# Minibinder variants against Streptomyces Lsr2

The target was the Lsr2 protein from Streptomyces, possibly a single domain of it.

Target sequence: MPPVELPEDLITLQQAADEEGRRIEHLDGEEQNAQRRVWFNAAAEVHMAVTDWAREQGLNRYDVEKELRQRVRHVPHG

Starting binder: MLKFLSKKEIIELLYEAVKHGANEGPDPDSPFAAWSDEEWKEVVKYAKKAVNKEIDLISDEEAEKFYNLLKKYPKKERKEILKIIREKFN

Backbone model:
């Protein structure tokens, strides 16, 4: 049974990106634009790290991102 | 027959694609899921540059590159992407 053991660094990056993303709606004007940049950089870092790590592990990027989302977000889909 | 995407609209598209992937995750049925790992990393890299104001507008050559990525999708899917952008930013 090959469980996906996610590195703590990926989990931390995803949590930080999600937190920054939630802040965008609470701002407006130039503050919102600045927060959008902060979130975007964090999200970009997650995407890069997930892609590289999945490739190193011989895993599909899709599977890793799905597991990471489930671990960090546990967002209801319905 | 790509229609009237300005460089600004291309930047907004790249931004929305990264935002969509960050919020929804990869979905095989999503129009954004068709990009390869290499294409995705390129999209993310340029979107970061635009967001960080390292470029106010992408160059004509860069715009053509991203336009060609979009042309890999059928027109129906390109319209869906534009709909997502307009819903998120209107």
């Amino acid at each position: 049974m090959p469980p996906v053991e996610l590195p703590e660094d990926l989990i931390t990056l995803q949590q930080a990106a999600d937190e920054e993303g939630r802040r965008i709606e609470h701002l407006d004007g130039e503050e919102q634009n600045a927060q959008r940049r902060v979130w975007f950089n964090a999200a970009a870092e997650v995407h890069m790290a997930v892609t590289d790590w999945a490739r190193e592990q011989g895993l599909n990027r899709y599977d890793v991102e799905k597991e990471l989302r489930q671990r960090v977000r546990h967002v209801p889909h319905g | 027959m790509l229609k009237f995407l300005s460089k600004k609209e291309i930047i907004e598209l790249l931004y929305e694609a990264v935002k969509h992937g960050a919020n929804e995750g990869p979905d095989p049925d999503s129009p954004f899921a068709a990009w390869s790992d290499e294409e995705w990393k390129e999209v993310v890299k340029y979107a970061k540059k635009a967001v960080n104001k390292e470029i106010d507008l992408i160059s004509d050559e860069e715009a053509e590159k991203f336009y060609n990525l979009l042309k890999k999708y059928p027109k129906k899917e390109r319209k869906e992407i534009l709909k997502i952008i307009r819903e998120k930013f209107n």

None of these binders was made or assayed, and every structure and binding effect described is a computed prediction.

1. The first variant put K19L/P26Y into the starting binder. Lys19, in helix 1, had rested against target Trp39, and loop residue Pro26 against target Tyr62 and Glu65. Predicted affinity fell, and the starting design remained the incumbent. The variant could not be placed reliably on the target, so its new contacts were unknown and either mutation may have been responsible.

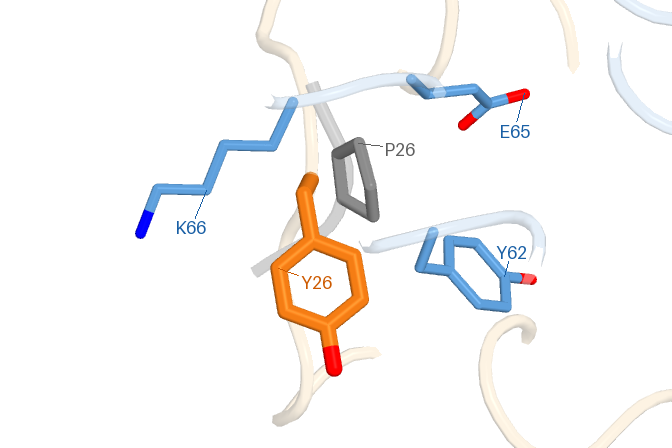
P26Y near target Tyr62, Glu65 and Lys66, with the old side chain gray, the new one orange and target residues blue. Dashes in these pictures mark polar contacts in a single prediction; the text follows the consensus of the predictions, so the two can differ.

2. K41R/A47L changed binder helix 2, where Lys41 had touched target Met48 and Thr51 and formed a salt bridge with target Asp52, and Ala47 had met target Phe40. The pair was predicted to be damaging and was dropped. No dependable complex emerged. Arginine preserves the charge but alters its geometry, and leucine may have been too large for the space beside the target's ring.

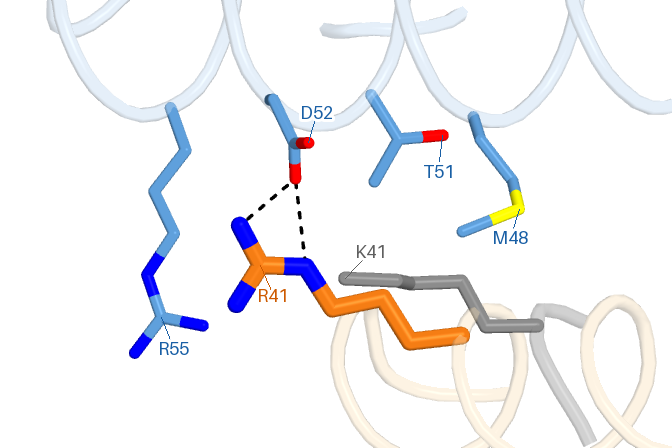
K41R with target Met48, Thr51, Asp52 and Arg55.

3. V51Q/N52R altered the end of helix 2. Binder Val51 had leaned on target Arg37 and Phe40, while binder Asn52 hydrogen-bonded to target Asn41. Predicted binding was weaker, and the incumbent stayed. The binding mode was uncertain, but a polar glutamine may have suited the aromatic surface poorly, and the added arginine may have been repelled by target Arg36 and Arg37.

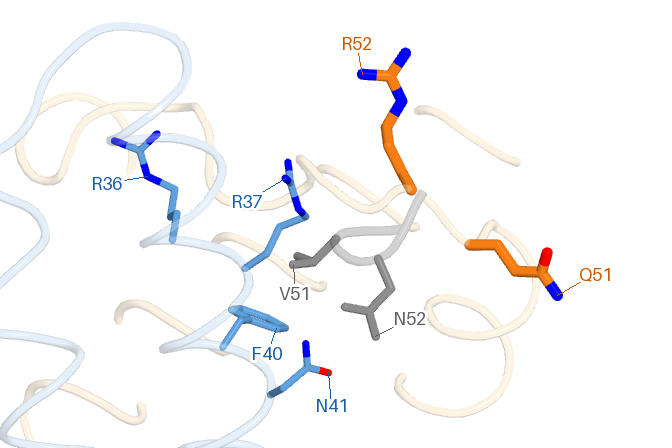
V51Q/N52R laid onto the earlier design's pose, with target Arg36, Arg37, Phe40 and Asn41.

4. P28R/K45F replaced a loop proline that lay against target Tyr62 and a helix 2 lysine that grazed target Met48. Predicted affinity was lower, so neither mutation was kept. With no trustworthy model of the complex, the contacts offered no explanation.

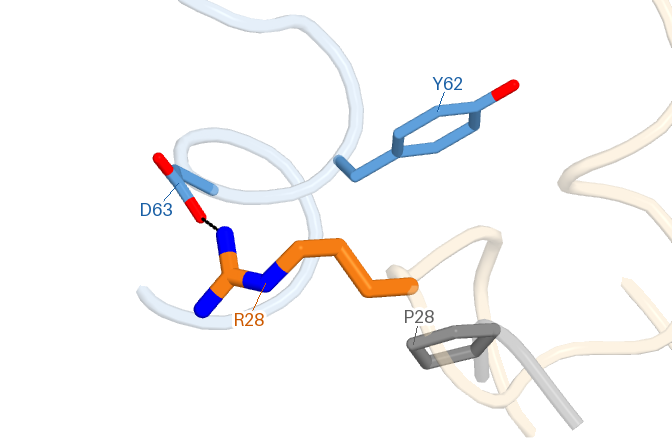
P28R with target Tyr62 and Asp63.

5. Y15D/W40S exchanged two aromatic binder residues: Tyr15 in helix 1, which contacted target Phe40, and Trp40 in helix 2, which contacted target His47 and Arg61. The variant had weaker predicted binding and was set aside. It found no well-defined position, possibly because small polar side chains could not replace the broad packing surfaces of the rings.

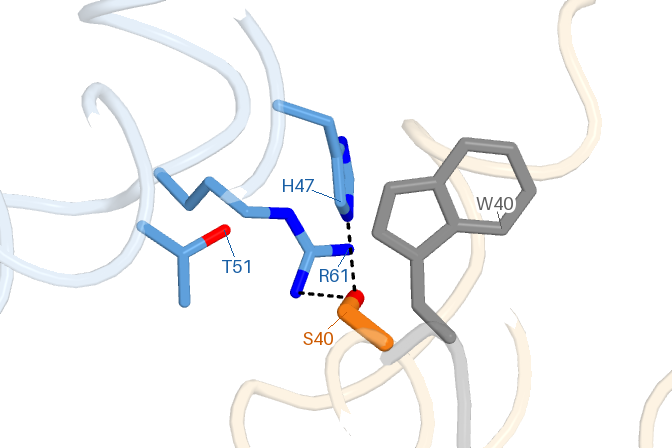
W40S with target His47, Thr51 and Arg61.

6. G21S/F89Q involved loop residue Gly21, which only brushed target His47, and Phe89 in helix 4, which had no consistent target contact. The mutations were predicted to be tolerated, with about the same affinity, and the incumbent was retained. Ser21 lightly touched target His47, Glu65 and Arg69, while Gln89 still had no steady partner. Both positions probably contributed little to the interface.

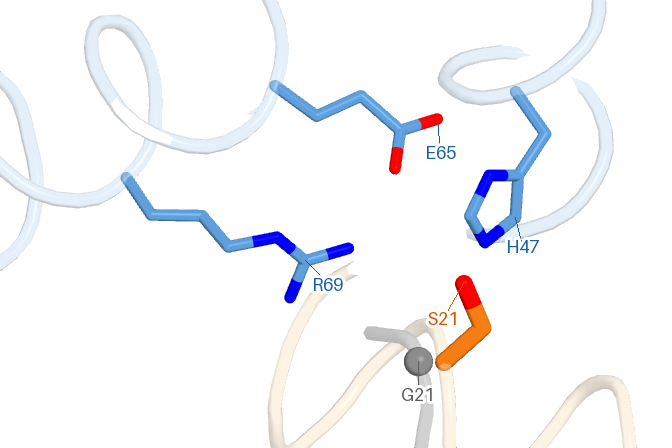
G21S with target His47, Glu65 and Arg69.

7. In D27F/A47L, the outgoing loop aspartate had made glancing contact with target Tyr62, and the helix 2 alanine had sat against target Phe40. Predicted affinity fell, and the variant was discarded. Its placement was unresolved. A second loss involving A47L fitted the idea of limited room there, although that mutation was never examined alone.

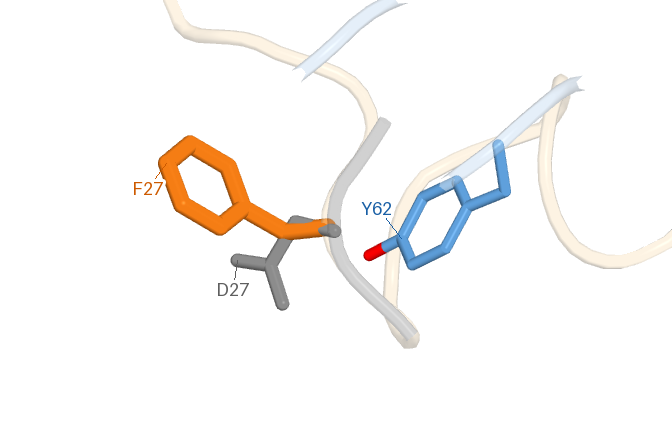
D27F with target Tyr62.

8. E16M/P28K changed Glu16 in helix 1, which had no regular partner on the target, and Pro28, the loop residue against target Tyr62. Predicted affinity rose sharply, and this variant became the incumbent. Neither new side chain made steady target contact, but the interface shifted elsewhere. Binder Val18 gained packing against target Ala43, and binder Asn52 and Ile55 gained backbone hydrogen bonds with target Arg37 and Arg36, respectively. Binder Val51 stopped touching target Arg37, and binder Lys53 no longer held its positive charge near that arginine. The benefit therefore seemed indirect, perhaps a reseating of the binder, and could not be assigned to either mutation.

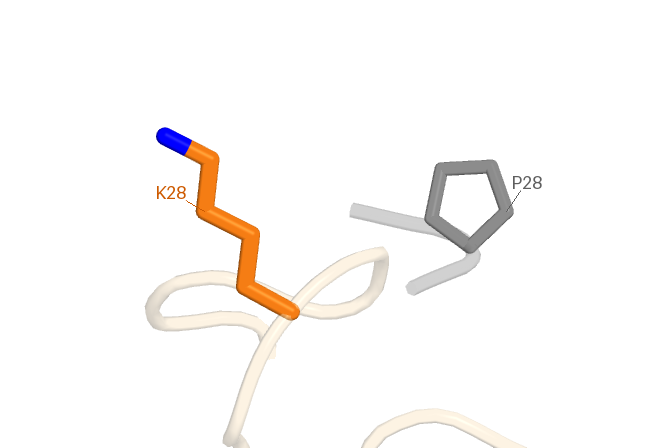
P28K with the old binder laid onto the new pose and no target residue near enough to draw.

9. W40L/D56Q was made on the new incumbent. Binder Trp40 had lain against target His47 and Arg61, and binder loop residue Asp56 had touched target Asn33 and formed a salt bridge with target Arg37. Predicted binding was much weaker, and the pair was rejected. No reliable arrangement was obtained. Leucine offers less surface than tryptophan and glutamine lacks the negative charge, so either loss could have mattered.

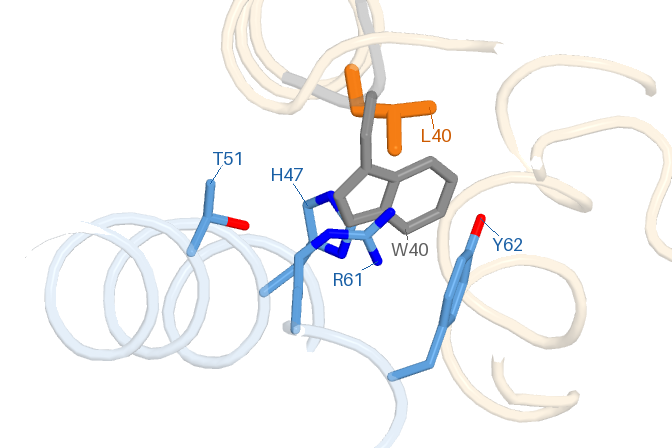
W40L with target His47, Thr51, Arg61 and Tyr62.

10. V18W/P26W introduced two tryptophans. Val18 in helix 1 had nestled among target Phe40, Ala43 and His47, with a backbone hydrogen bond to the histidine, while binder Pro26 met target Tyr62. The combination was predicted to be severely damaging and was not kept. The complex was poorly defined; plausibly, an indole ring could not fit a site that had accommodated valine.

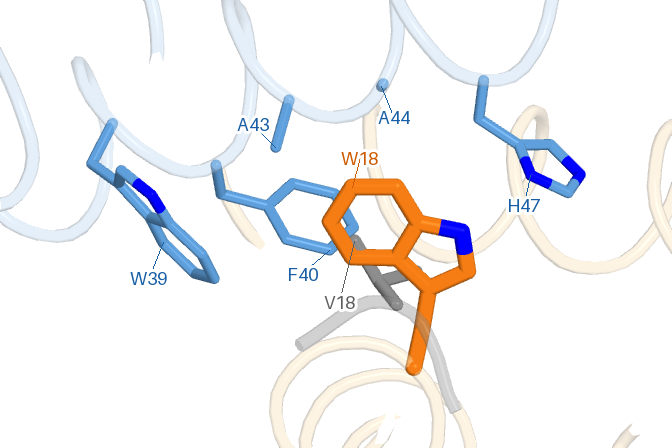
V18W with target Trp39, Phe40, Ala43, Ala44 and His47.

11. D37E/D60V changed two binder aspartates. Asp37 in helix 2 had contacted target Thr51 and formed a salt bridge with target Arg61, and Asp60 in helix 3 had paired with target Arg36. Predicted affinity fell steeply, leaving the incumbent in place. New contacts could not be established. Valine cannot form a salt bridge, and the longer glutamate may have misplaced its charge.

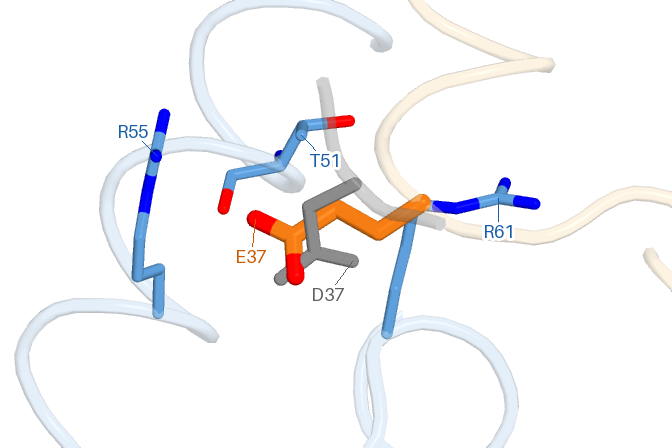
D37E with target Thr51, Arg55 and Arg61.

12. V44T/K48F lay in binder helix 2. Val44 had touched target Ala44 and Met48, and Lys48 had touched target Ala44 while forming a salt bridge with target Glu45. Predicted affinity was far lower, and both mutations were dropped. Thr44 kept the same partners and Phe48 rested on target Asn41 and Ala44, but the salt bridge disappeared, as did a backbone hydrogen bond between binder Trp35 and target Arg61. The missing charge pair was one likely cost, and a hydroxyl on a nonpolar patch may have been another.

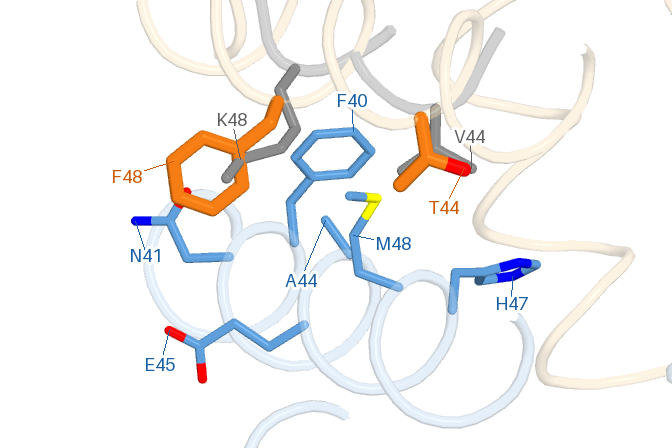
V44T/K48F with target Phe40, Asn41, Ala44, Glu45, His47 and Met48.

13. K19V/W40I replaced the helix 1 lysine lying on target Trp39 and the helix 2 tryptophan next to target His47 and Arg61. The incumbent stood, as predicted binding was far weaker. The variant had no convincing docked position. Short, beta-branched residues may have lacked the necessary reach, and they are also less suited to helices than lysine.

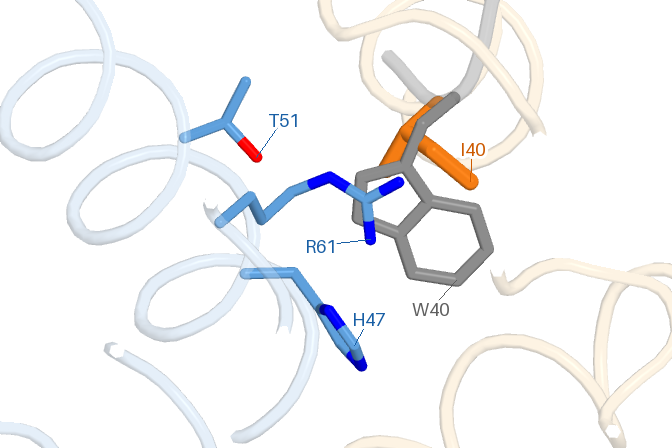
W40I with target His47, Thr51 and Arg61.

14. P26A/I55A put alanine at two binder loop positions. Pro26 had contacted target Tyr62, and Ile55 had lain along target Arg36 and Arg37, with a backbone hydrogen bond to the former. Predicted affinity fell greatly, and the variant was not retained. Ala26 still reached the tyrosine, but Ala55 made no lasting contact. Binder Asn52 and Ile58 lost their backbone hydrogen bonds with the arginines, and binder Tyr15 left target Trp39, although binder Val51 regained target Arg37. The pattern suggested that isoleucine had helped to anchor its loop.

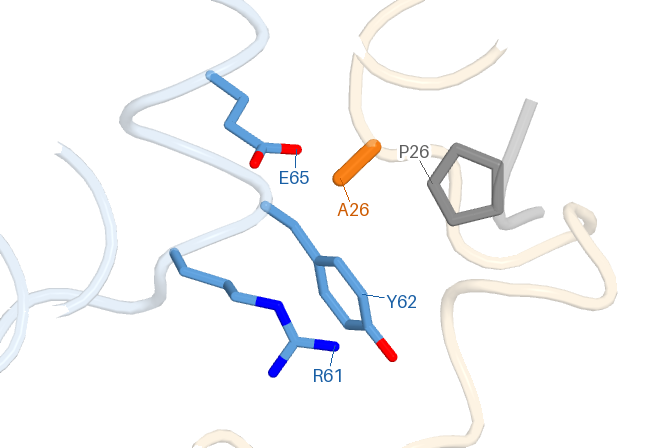
P26A with the old binder laid onto the new pose, showing target Arg61, Tyr62 and Glu65.

15. A17H/V18Y changed neighbors in helix 1, where Ala17 had skimmed target His47 and Val18 had fitted against target Phe40, Ala43 and His47. The pair was predicted to be highly damaging and went no further. No clear binding mode remained. As with V18W, crowding by a large ring at position 18 was plausible, though the histidine may have contributed.

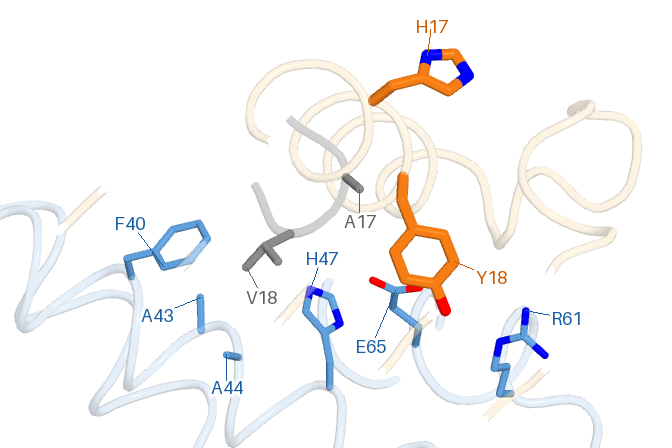
A17H/V18Y laid onto the earlier design's pose, with target Phe40, Ala43, Ala44, His47, Arg61 and Glu65.

16. L14W/W35Q affected Leu14 in helix 1, in marginal contact with target Phe40, and binder loop residue Trp35, which had a backbone hydrogen bond with target Arg61. Predicted affinity was much lower, so the incumbent was unchanged. The modelled complex was too uncertain to interpret. A backbone bond needs no particular side chain, so the cause may have been disturbed packing within the binder.

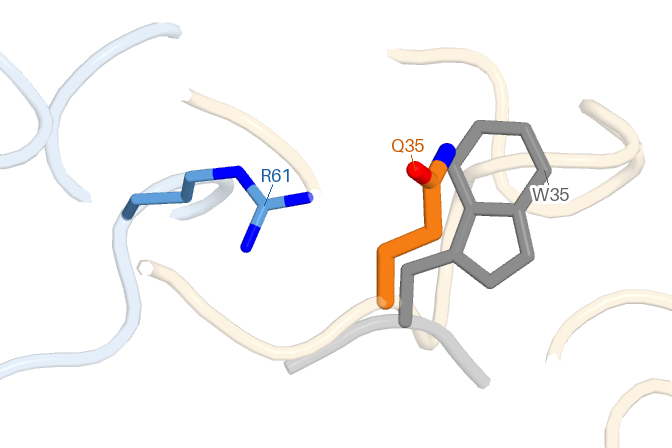
W35Q with target Arg61.

17. W35Y/K48R replaced the loop tryptophan whose backbone bonded to target Arg61 and the helix 2 lysine that touched target Ala44 and paired with target Glu45. Predicted binding was stronger, and the variant took over as incumbent. Tyr35 preserved the backbone hydrogen bond. Arg48 kept the lysine's contacts, including the salt bridge, and added packing against target Glu45 and a hydrogen bond to target Asn41. The broad guanidinium group, able to serve two polar partners, may explain the gain, but its effect was not separated from that of W35Y.

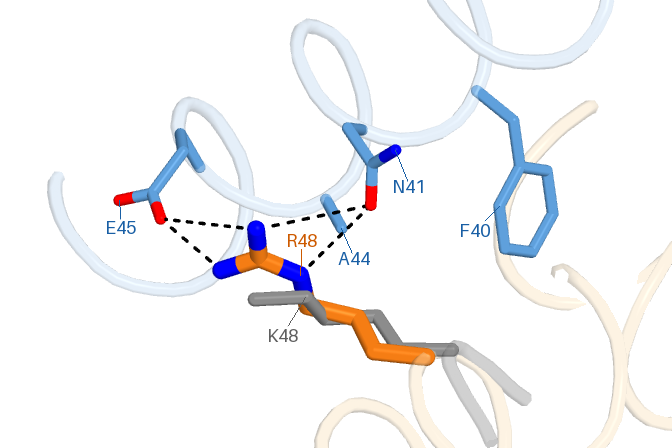
K48R with target Phe40, Asn41, Ala44 and Glu45.

18. H20N/I84K changed His20 in helix 1, which just reached target Arg69, and Ile84 in helix 4, which had no persistent target contact. Predicted affinity fell far below that of the new incumbent, which was kept. The variant could not be positioned with confidence, and the old contacts did not account for the loss. A charge at position 84 might have disrupted the binder's own fold.

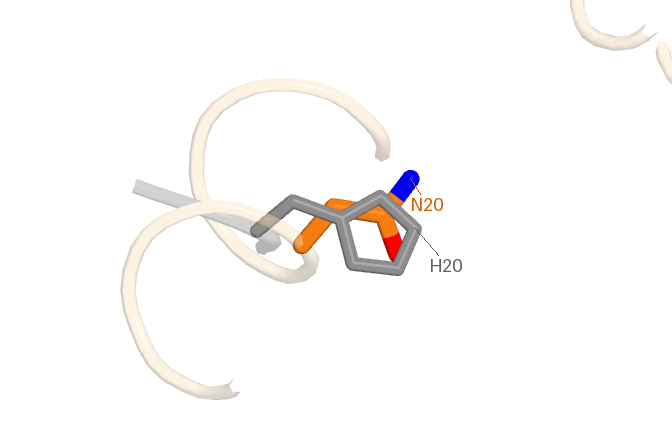
H20N, with no target residue near enough to draw.

19. I55W/I84K combined the same helix 4 mutation with replacement of loop residue Ile55, which now contacted target Arg36, Arg37 and Phe40 and retained its backbone hydrogen bond with target Arg36. Predicted binding was much weaker, and the incumbent held. Neither new residue engaged the target steadily. Binder Val18, Asn23 and Asn52 lost their links to target Ala43, Tyr62 and Arg37, respectively, while binder Phe32 and Ala33 picked up target Tyr62 and binder Val51 returned to target Arg37. Tryptophan, like alanine, may have been the wrong shape to anchor the loop, but I84K appeared in two large losses and could also have been responsible.

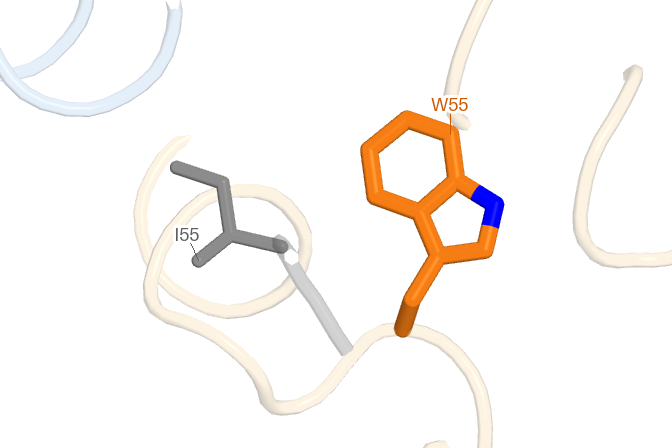
I55W with the old binder laid onto the new pose and no target residue within drawing range.

The best design overall was variant 17, which carried E16M/P28K/W35Y/K48R. Its predicted affinity was far higher than that of the starting binder, and its interface was modelled with confidence.

Final binder: MLKFLSKKEIIELLYMAVKHGANEGPDKDSPFAAYSDEEWKEVVKYARKAVNKEIDLISDEEAEKFYNLLKKYPKKERKEILKIIREKFN

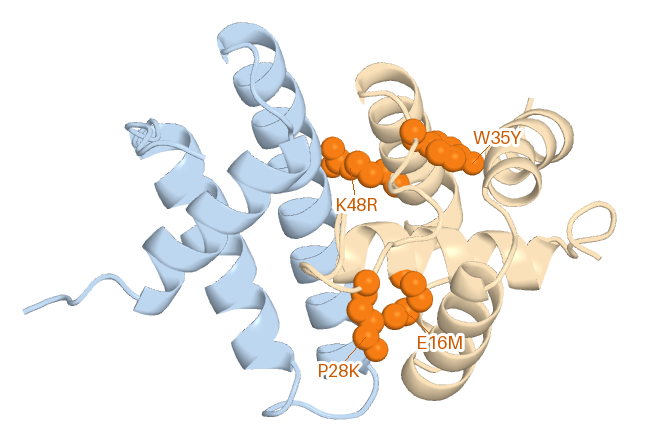
The final complex, with the target pale blue, the binder pale orange and side chains that differ from the start as orange spheres.

The predictions favored a binder that covered target Trp39, Phe40, Ala43, Ala44, His47 and Met48 with closely fitted side chains. On the binder, this meant aromatic Tyr15 and Trp40, compact nonpolar Val18, Val44, Ala47 and Val51, and the long chain of Lys19. Complementary charges surrounded that patch: binder Asp37 and Asp60 met target Arg61 and Arg36, and binder Lys41 and Arg48 met target Asp52 and Glu45. Binder Asn52, Ile55 and Ile58 added backbone hydrogen bonds at target Arg36 and Arg37, with a medium-sized hydrophobic residue apparently preferred at position 55. Met16 and Lys28 were favored as a pair despite making no steady target contact.

Because mutations always came in pairs, preferences at single binder positions remained inferences. With that limit, the predictions argued against large rings at 18, smaller residues at 40, leucine at 47, alanine or tryptophan at 55, lysine at 84, and removal of the charges at 48, 56 or 60.